The binder covers a surface of the target made of a pair of helical segments and the loops beside them, where exposed aromatic and proline side chains lie among acidic and basic ones. The target is an FCP1 homology domain-containing protein from Bacteroidales, possibly a single domain of it, and the binder is a nanobody of 116 residues. All structures and binding effects described here are computational predictions, with no experimental measurement behind them.

Target sequence: MSITNAFRNAFERKMEKNWDKIYVLVDIHDTILKACYEHVESYDYFPMAKEALQELSARQDICLILWSSCYPEKLDSYLGKFEHDGIHFDYVNRNPEVVNTSLACFDDKLYFNVGIDDKFGFDADTDWYEVAEVLNQQ

Starting nanobody: EVQLVESGGGQVETGGSLRLSCQASGSTFSKYTMAWFRQRPGKEREFVATITSYGGATTYGSSVKGRFTISRDNAKSTVYLQMNSLKPEDTAVYYCYAQRLISESWGQGTQVTVSS

The predicted pose of the binder on its target:
């Protein structure tokens, strides 16, 4: 399933269910920022990643959640850089907005509609363009 | 870890205004996402408003947009919810929420009652 289809399906479900927003998880390394071979933290964005994330951050109908296993010190450093670049995550590794139901428990697997992570098949060199395009269509 | 204490709840007539405050204790308040949630009688907890770290962005639930305003004063470690044009359906317990990295905290809640 392409990232374009993931967003289209999420927005379709939002309309069908009359939700206020969709929930988007985003990983950092090899997704937003390129990996570094020299043990130095990378601040080099993949193509269109900065621009797409700025747009995601600005949308009132998107809750943007950073999904990362970084230790707190590194994570704090990345969040400071993102804020400087105009990228605003609502939450980190948490989704307090969606409660448990009789059929679903989100205590350990948070609720989300779209996952942006190279480990989910996202190609960071090309797919940020698709994200930007689908957001423009919605 | 941050501890949160809400205040400013009470009873108000339809069309009135009320300002909720949430005082945070602990370090680095400016780095927290702050939010307000509410729970109406017999309903699930629902999202009201967020303000991101450093006051970068705000978002609102559709039922309160245009009537409620979230703001923060980092120097006073306080987040506010200004509630205008109140309706009986705004009657709920209002909760302050804070999140940073792996840490999250909920306040104990403050009751808002809007009479007709």
């Amino acid at each position: 399933m392409s990232i374009t289809n993931a967003f289209r399906n999420a927005f379709e479900r939002k309309m069908e269910k009359n939700w206020d927003k969709i929930y988007v998880l985003v990983d950092i390394h090899d997704t937003i920022l390129k990996a570094c071979y020299e043990h130095v933290e990378s601040y080099d964005y993949f193509p269109m990643a900065k621009e797409a994330l700025q747009e995601l951050s600005a949308r009132q109908d998107i809750c943007l959640i950073l999904w990362s296993s970084c230790y707190p010190e590194k994570l704090d450093s990345y969040l400071g850089k993102f804020e400087h670049d105009g990228i605003h995550f609502d939450y980190v590794n948490r989704n307090p907005e969606v409660v448990n139901t009789s059929l679903a428990c989100f205590d350990d697997k948070l609720y989300f509609n779209v996952g942006i992570d190279d480990k989910f098949g996202f190609d960071a060199d090309t797919d940020w363009y698709e994200v930007a395009e689908v957001l423009n269509q919605q | 870890e941050v501890q949160l204490v809400e205040s400013g709840g009470g009873q108000v007539e339809t069309g009135g205004s009320l300002r909720l405050s949430c005082q945070a204790s602990g370090s680095t308040f400016s780095k927290y996402t702050m939010a307000w949630f509410r729970q109406r009688p017999g309903k699930e907890r629902e999202f009201v408003a967020t303000i991101t770290s450093y006051g970068g962005a705000t978002t609102y639930g559709s039922s309160v947009k245009g009537r409620f305003t979230i703001s923060r004063d980092n120097a006073k470690s306080t987040v506010y919810l200004q509630m205008n044009s109140l309706k009986p359906e705004d009657t709920a317990v209002y909760y302050c929420y804070a999140q940073r990295l792996i840490s999250e905290s909920w306040g104990q809640g403050t009751q808002v009652t809007v009479s007709s």

Numbering runs sequentially along each chain and follows no antibody scheme. In the starting model, CDR3 lies across the target's P72, L75, D76 and the loop from Y91 to P96. CDR1 reaches the target's D76, D90 and Y91, and CDR2 its Q60, E83 and H88. The framework also takes part, meeting the target's D20, K21, P96, E97 and V99. Every substitution is in the binder.

The first trial is T59->E + Y97->H. In CDR2, T59 rests against the target's Q60, while Y97 in CDR3 lies against its Y91 and P96. As a variant of the starting design, this is predicted to be a far weaker binder. No reliable pose emerges, so the new contacts are unknown. Histidine may cover the target's rings less well than tyrosine, and glutamate brings a charge near the target's D61 and D90.

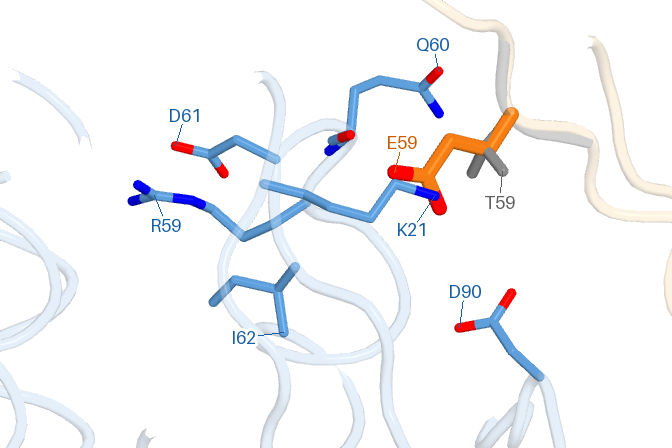
T59->E laid onto the earlier pose near target K21, Q60, D61 and D90, with the old side chain gray, the new one orange and target residues blue. Throughout, dashed lines are the polar contacts of just the one model drawn; the text counts only contacts that most of the models share.

The second trial, G56->S + Y97->W, replaces a CDR2 glycine that grazes the target's H88 and the same CDR3 tyrosine. The predicted consequence for complex formation is a large loss, again without a dependable pose. Tryptophan may be too bulky for the space beside the target's Y91 and P96, or the loop may need the backbone freedom of glycine.

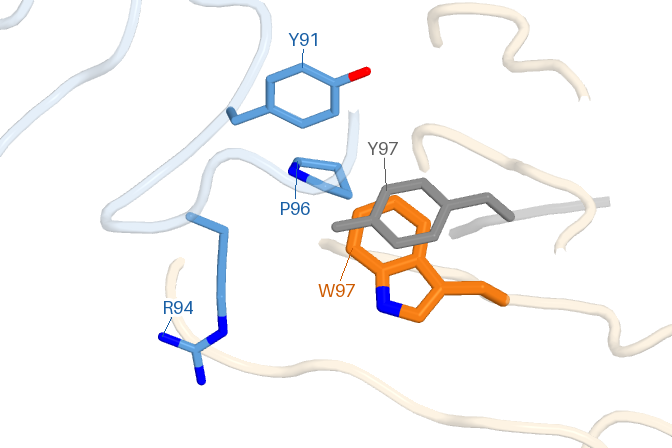
Y97->W beside target Y91, R94 and P96.

T59->P + L101->R alters the threonine next to the target's Q60 and a CDR3 leucine lying on its helical P72 and L75. The variant is expected to bind much less tightly than the starting design, and it cannot be placed with confidence. Proline removes a backbone NH and restricts the chain, while arginine puts a charge on a nonpolar patch. Either could be responsible.

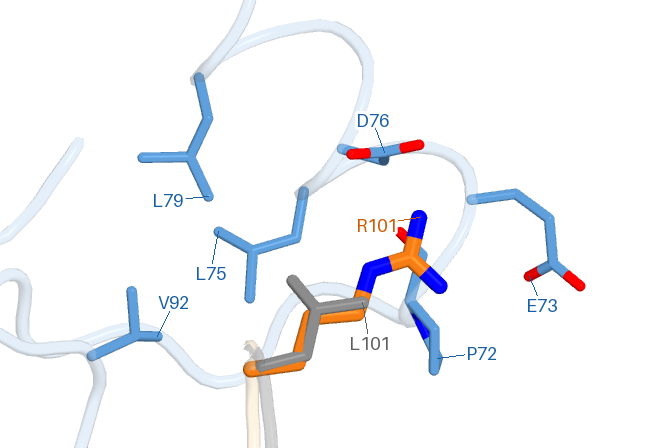
L101->R laid onto the earlier pose near target P72, L75, D76 and L79.

In Y97->M + L101->F, the residues replaced are those covering the target's Y91 and P96 and its P72 and L75, respectively. This variant is predicted to be a far weaker binder, and its position on the target is uncertain. Both new side chains are hydrophobic, which suggests that nonpolar character is not enough and that shape matters in at least one of these places.

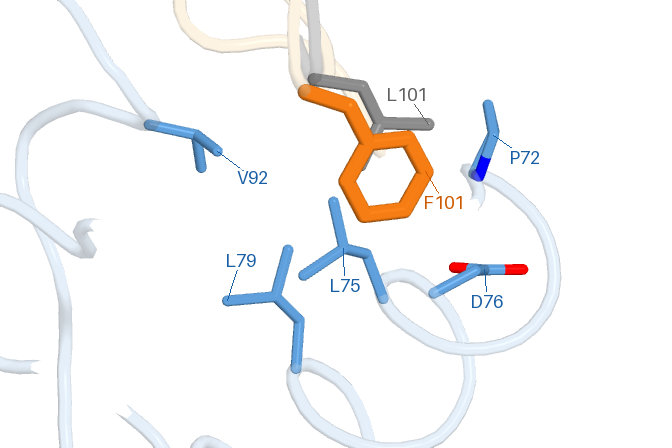
L101->F beside target P72, L75, D76 and L79.

T58->K + T59->S changes neighbouring CDR2 residues that both meet the target's Q60, T58 through a backbone hydrogen bond and T59 through packing. The computed effect on complex formation is a gain, and the variant becomes the best design so far. K58 only brushes Q60, but S59 hydrogen-bonds to the target's K21, and the binder's L101 now also touches the target's D76. The new bond may outweigh the lost one, although the substitutions cannot be judged separately.

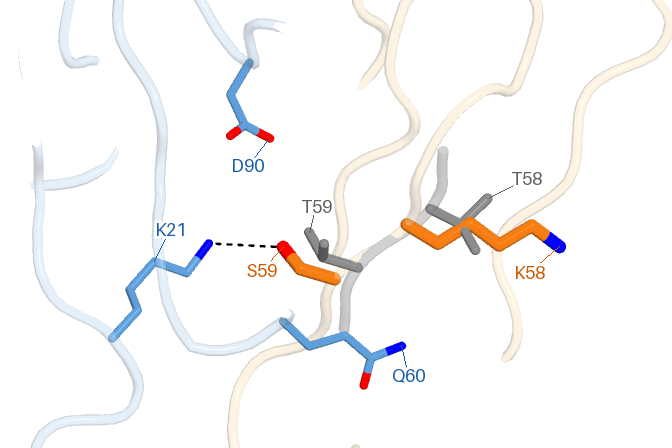
T58->K + T59->S with target K21, Q60 and D90.

From this design comes K58->Y + E104->D. K58 has little contact with the target, and E104 in CDR3 forms a salt bridge with its R94. The variant is expected to bind more tightly than the best design so far, and both substitutions are carried forward. Y58 restores the backbone hydrogen bond to the target's Q60, S59 now packs against that residue too, and D104 keeps the salt bridge. Tyrosine may seat the strand better, and the shorter aspartate may give up less flexibility on pairing with arginine.

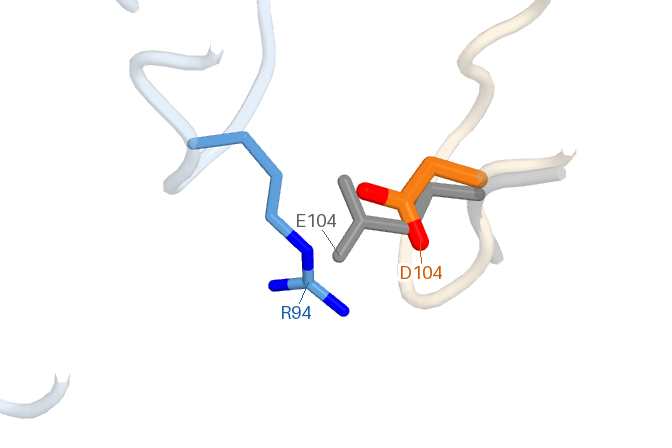
E104->D beside target R94.

The next trial is S53->H + S59->D. In CDR2, S53 only skims the target's E83, whereas S59 bonds to its K21 and lies against its Q60. The result is predicted to be a far weaker binder, with no trustworthy pose. Aspartate might seem a natural partner for K21, but the target's D20 and D61 are also nearby. Repulsion would fit the earlier result with glutamate at position 59, though neither acid is tested alone.

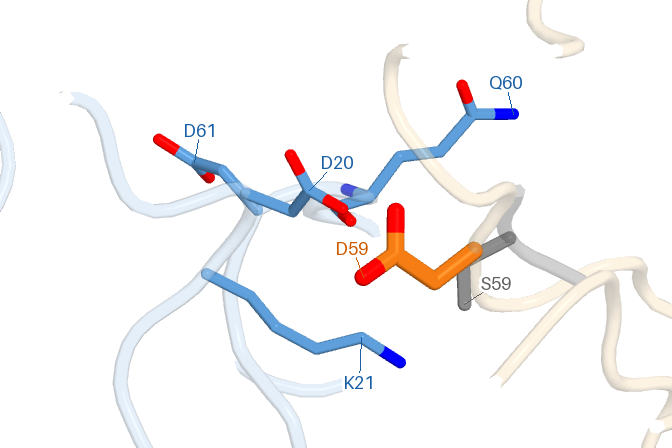
S59->D laid onto the earlier pose near target D20, K21, Q60 and D61.

S53->H + Q99->D pairs the same histidine with a change in CDR3, where Q99 packs against the target's Y91 and R94 and hydrogen-bonds to the backbone of its V92. A large loss in complex formation is predicted. H53 makes only glancing contact, and D99 gains a salt bridge with R94 but gives up the bond to V92. The binder's L101 and S103 gain backbone bonds to R94, while its Y58 and S59 lose their contacts with the target's Q60. An aspartate carboxylate cannot donate a hydrogen bond as glutamine's amide can, and the added salt bridge apparently does not compensate.

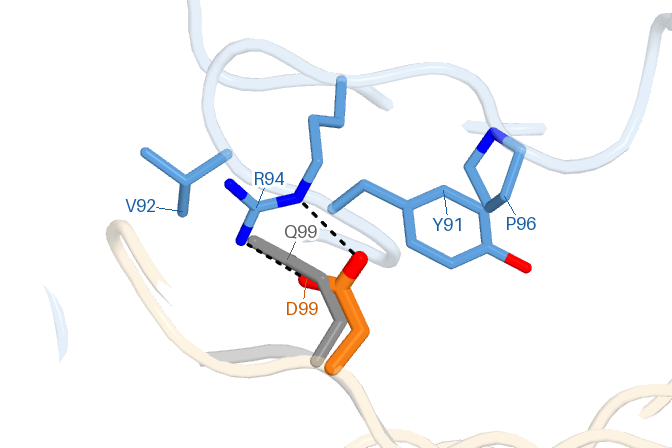
Q99->D with target Y91, V92, R94 and P96.

G56->T + Q99->M replaces the glycine at the edge of the target's H88 and the glutamine bonded to its V92. This variant is expected to bind much less tightly than the best design so far, and no convincing pose is found. Methionine has roughly the reach of glutamine but lacks the amide, and a branched threonine may strain a turn built around glycine.

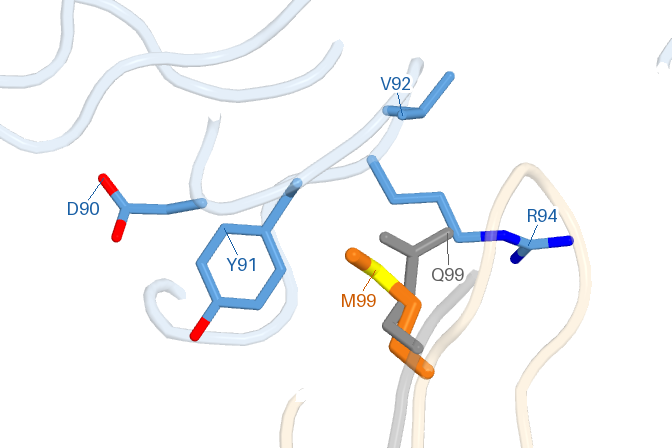
Q99->M among target D90, Y91, V92 and R94.

Y58->T + S59->T returns both positions to their starting residues. Before the change, both meet the target's Q60, and S59 also bonds to its K21. The variant is predicted to be a weaker binder than the best design so far. The contacts with Q60 survive but the bond to K21 disappears, so the cost could come from that bond, from the loss of the tyrosine, or from both.

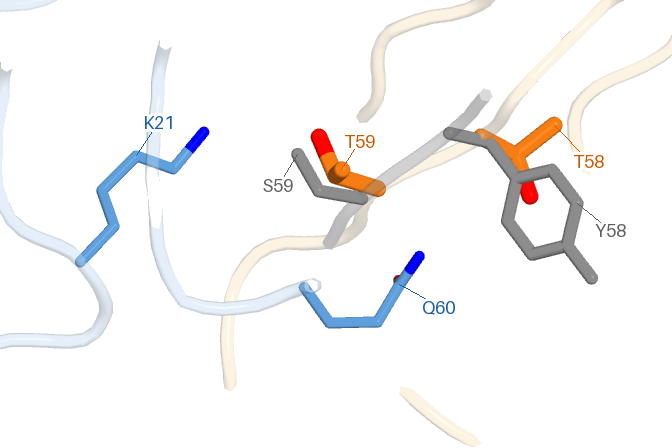
Y58->T + S59->T with target K21 and Q60.

In Y54->F + Q99->I, the CDR2 tyrosine lying against the target's E83 is replaced along with the glutamine bonded to its V92. The modelled consequence for complex formation is a large loss. F54 touches the target's E83 and H88, and I99 still packs on its Y91 and R94, but without the hydrogen bond. The binder's T33, E44 and F47 also lose packing against the target's D90, V99 and K21, respectively. Such scattered losses suggest that glutamine helps position the whole nanobody.

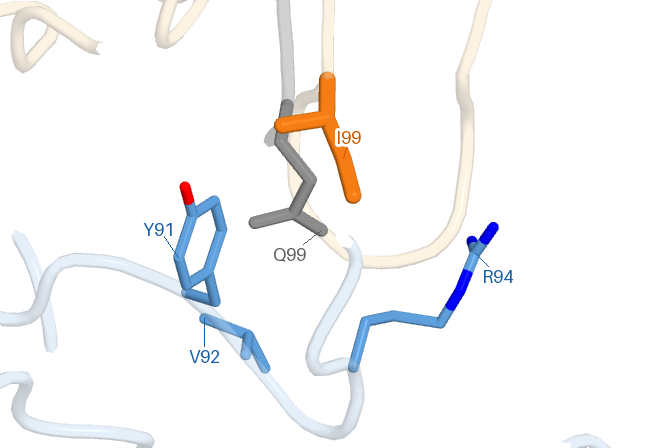
Q99->I with target Y91, V92 and R94.

L101->Y + I102->A acts on adjacent CDR3 residues. L101 covers the target's P72, L75 and D76, while I102 touches its P72 and makes a backbone hydrogen bond to its R94. The variant is expected to bind much less tightly than the best design so far. Y101 retains the packing and adds hydrogen bonds to D76 and the P72 backbone. A102 keeps the bond to R94 but no longer reaches P72, and the binder's S59 loses its packing on the target's Q60. These changes do not readily explain so large a drop, though leucine may simply fit better than the larger side chains tried.

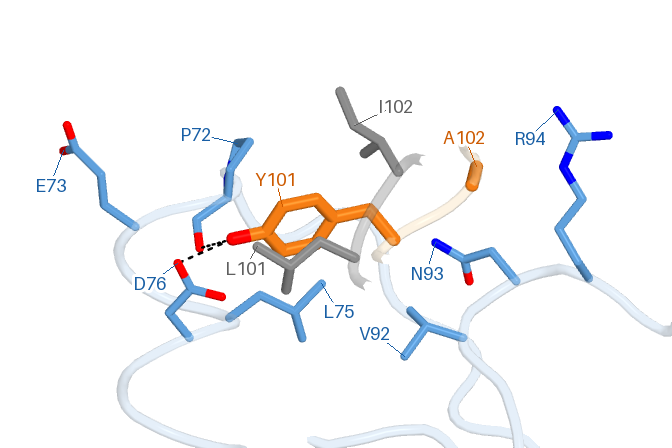
L101->Y + I102->A with target P72, L75, D76 and R94.

A57->K + S59->T changes a CDR2 alanine resting on the target's H88 and the serine that meets its K21 and Q60. This variant is predicted to be a stronger binder and becomes the best design so far. K57 forms a salt bridge with the target's D90, hydrogen-bonds to the backbone of the target's S57 and I62, and packs against that serine and H88. T59 keeps only the contact with Q60. Lysine is the likelier source of the gain, since its long chain can carry a positive charge to an acid and to backbone oxygens that alanine cannot reach.

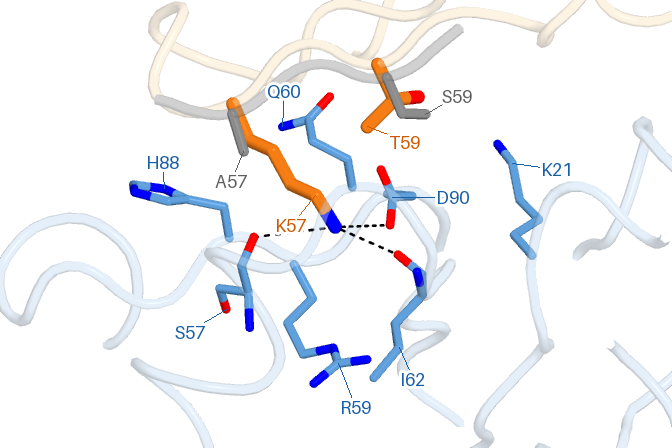
A57->K + S59->T with target K21, S57, Q60, I62, H88 and D90.

With K57 and T59 in place, S53->G + I102->V shortens the serine near the target's E83 and the isoleucine that meets its P72 and R94. No appreciable difference in complex formation is predicted, and the variant is not carried forward. V102 keeps the backbone bond to R94 but leaves P72, and the binder's T52 loses its packing on the target's H88. These contacts appear dispensable, which points more toward Y101 than A102 in the earlier pairing, although alanine is smaller still than valine.

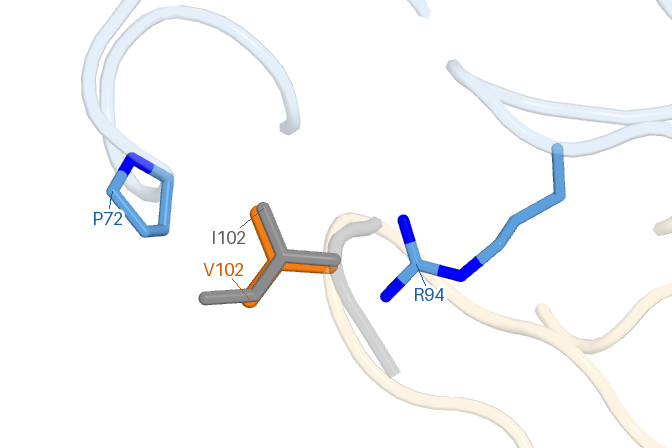
I102->V with target P72 and R94.

K31->R + Y58->T replaces a CDR1 lysine that forms a salt bridge with the target's D76 and the tyrosine whose backbone bonds to its Q60. The variant is expected to bind less tightly than the best design so far. Both interactions persist, so the contacts offer no explanation. However, Y58->T has now appeared in two weaker variants, hinting that the ring helps indirectly, perhaps by supporting CDR2.

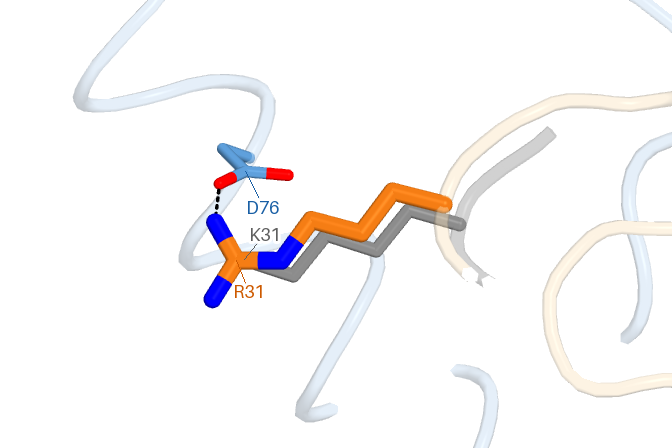
K31->R beside target D76.

In T52->R + Q99->W, the CDR2 threonine packs against the target's H88 and D90, and the glutamine bonds to its V92 and touches its R94. This variant is predicted to be a far weaker binder. R52 gains a salt bridge with D90 and a bond to the backbone of the target's S57, while W99 spreads over the target's F89 to V92 without the hydrogen bond. CDR2 picks up further packing, but the binder's K31 loses the target's D76 and its T33 loses D90. The larger side chains plausibly push CDR1 out of place.

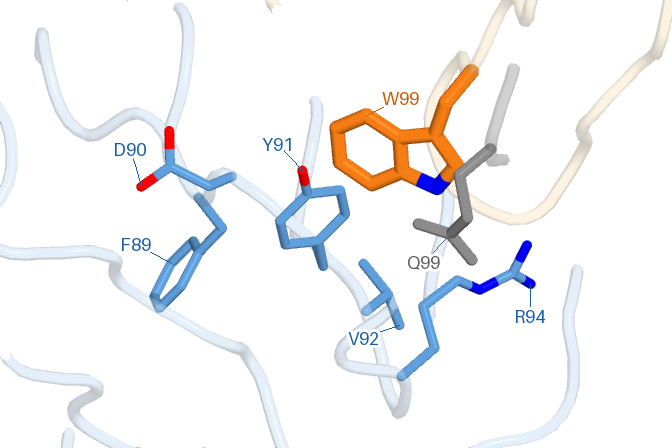
Q99->W with target F89, D90, Y91, V92 and R94.

T33->D + Q99->G removes the same glutamine and a CDR1 threonine that bonds to the backbone of the target's D90 and packs on D90 and Y91. The computed consequence for complex formation is a large loss. D33 bonds to the target's H88 but sits close to the like charge of D90, and G99 makes no lasting contact. The binder's Y97 and D104 gain contacts with the target's R94, but its K31 salt bridge and K57 packing are lost. Repulsion and the missing glutamine probably both contribute.

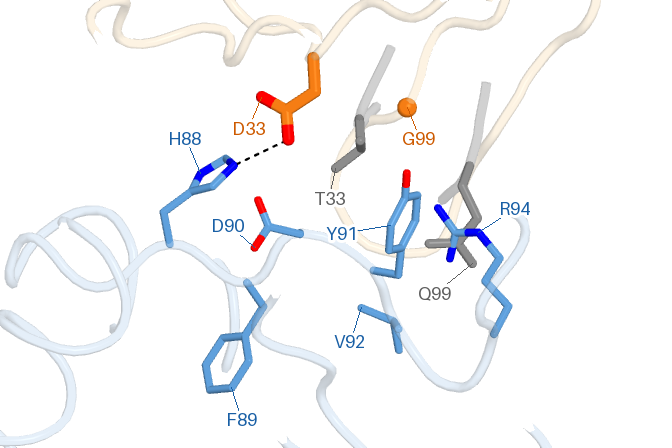
T33->D + Q99->G with target H88, D90, Y91, V92 and R94.

Y54->E + Y58->F changes the tyrosine against the target's E83 and the one whose backbone bonds to its Q60. The variant is expected to bind about as well as the best design so far, which stays unchanged. E54 is scarcely in contact with E83, and F58 keeps the backbone bond. Unless the effects cancel, neither the ring at position 54 nor the hydroxyl at position 58 contributes much.

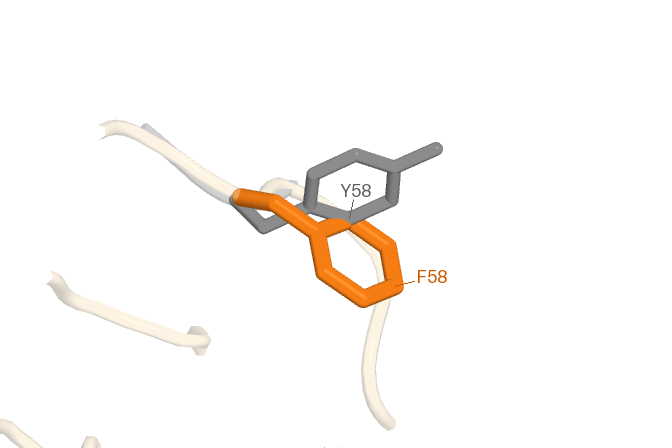
Y58->F, with no target residue close enough to be drawn.

The best design overall therefore carries A57->K + T58->Y + E104->D, with position 59 back at threonine. Its modelled interface is confident, and it is predicted to bind far better than the starting nanobody.

Final nanobody: EVQLVESGGGQVETGGSLRLSCQASGSTFSKYTMAWFRQRPGKEREFVATITSYGGKYTYGSSVKGRFTISRDNAKSTVYLQMNSLKPEDTAVYYCYAQRLISDSWGQGTQVTVSS

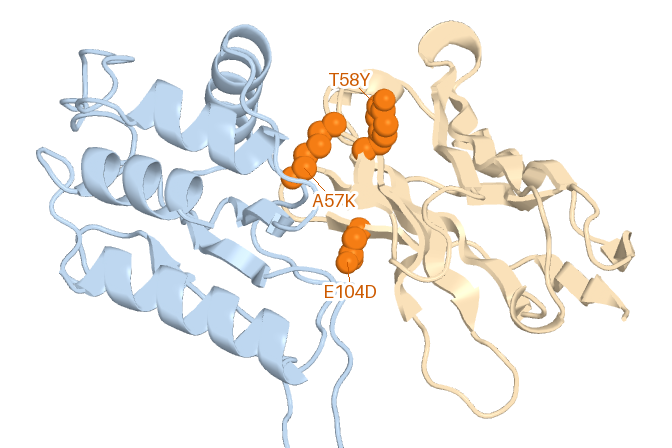
The final complex, with the target pale blue, the binder pale orange and the side chains that differ from the start as orange spheres.

Since substitutions were always tried in pairs, preferences at single positions remain inferences. The predictions favor keeping the binder's Q99 bonded to the target's V92 backbone, its Y97 against the target's Y91 and P96, and its L101 on the target's P72 and L75. Every variant altering one of these fares far worse, even when it gains contacts. Around the target's D90, they favor a small neutral T33 and a lysine at binder position 57. Position 58 appears to prefer an aromatic ring, and position 59 serine or threonine.

The favored design also pairs its K31 and R100 with the target's D76 and its D104 with the target's R94, while framework residues F37, F47 and W106 cover the target's P96 and E97. Binder positions 53, 54 and 102 seem to leave some room for variation. The predictions argue against acids at binder positions 33 and 59, proline at 59, larger side chains at 56 and 101, and any new contact obtained by giving up the glutamine at 99.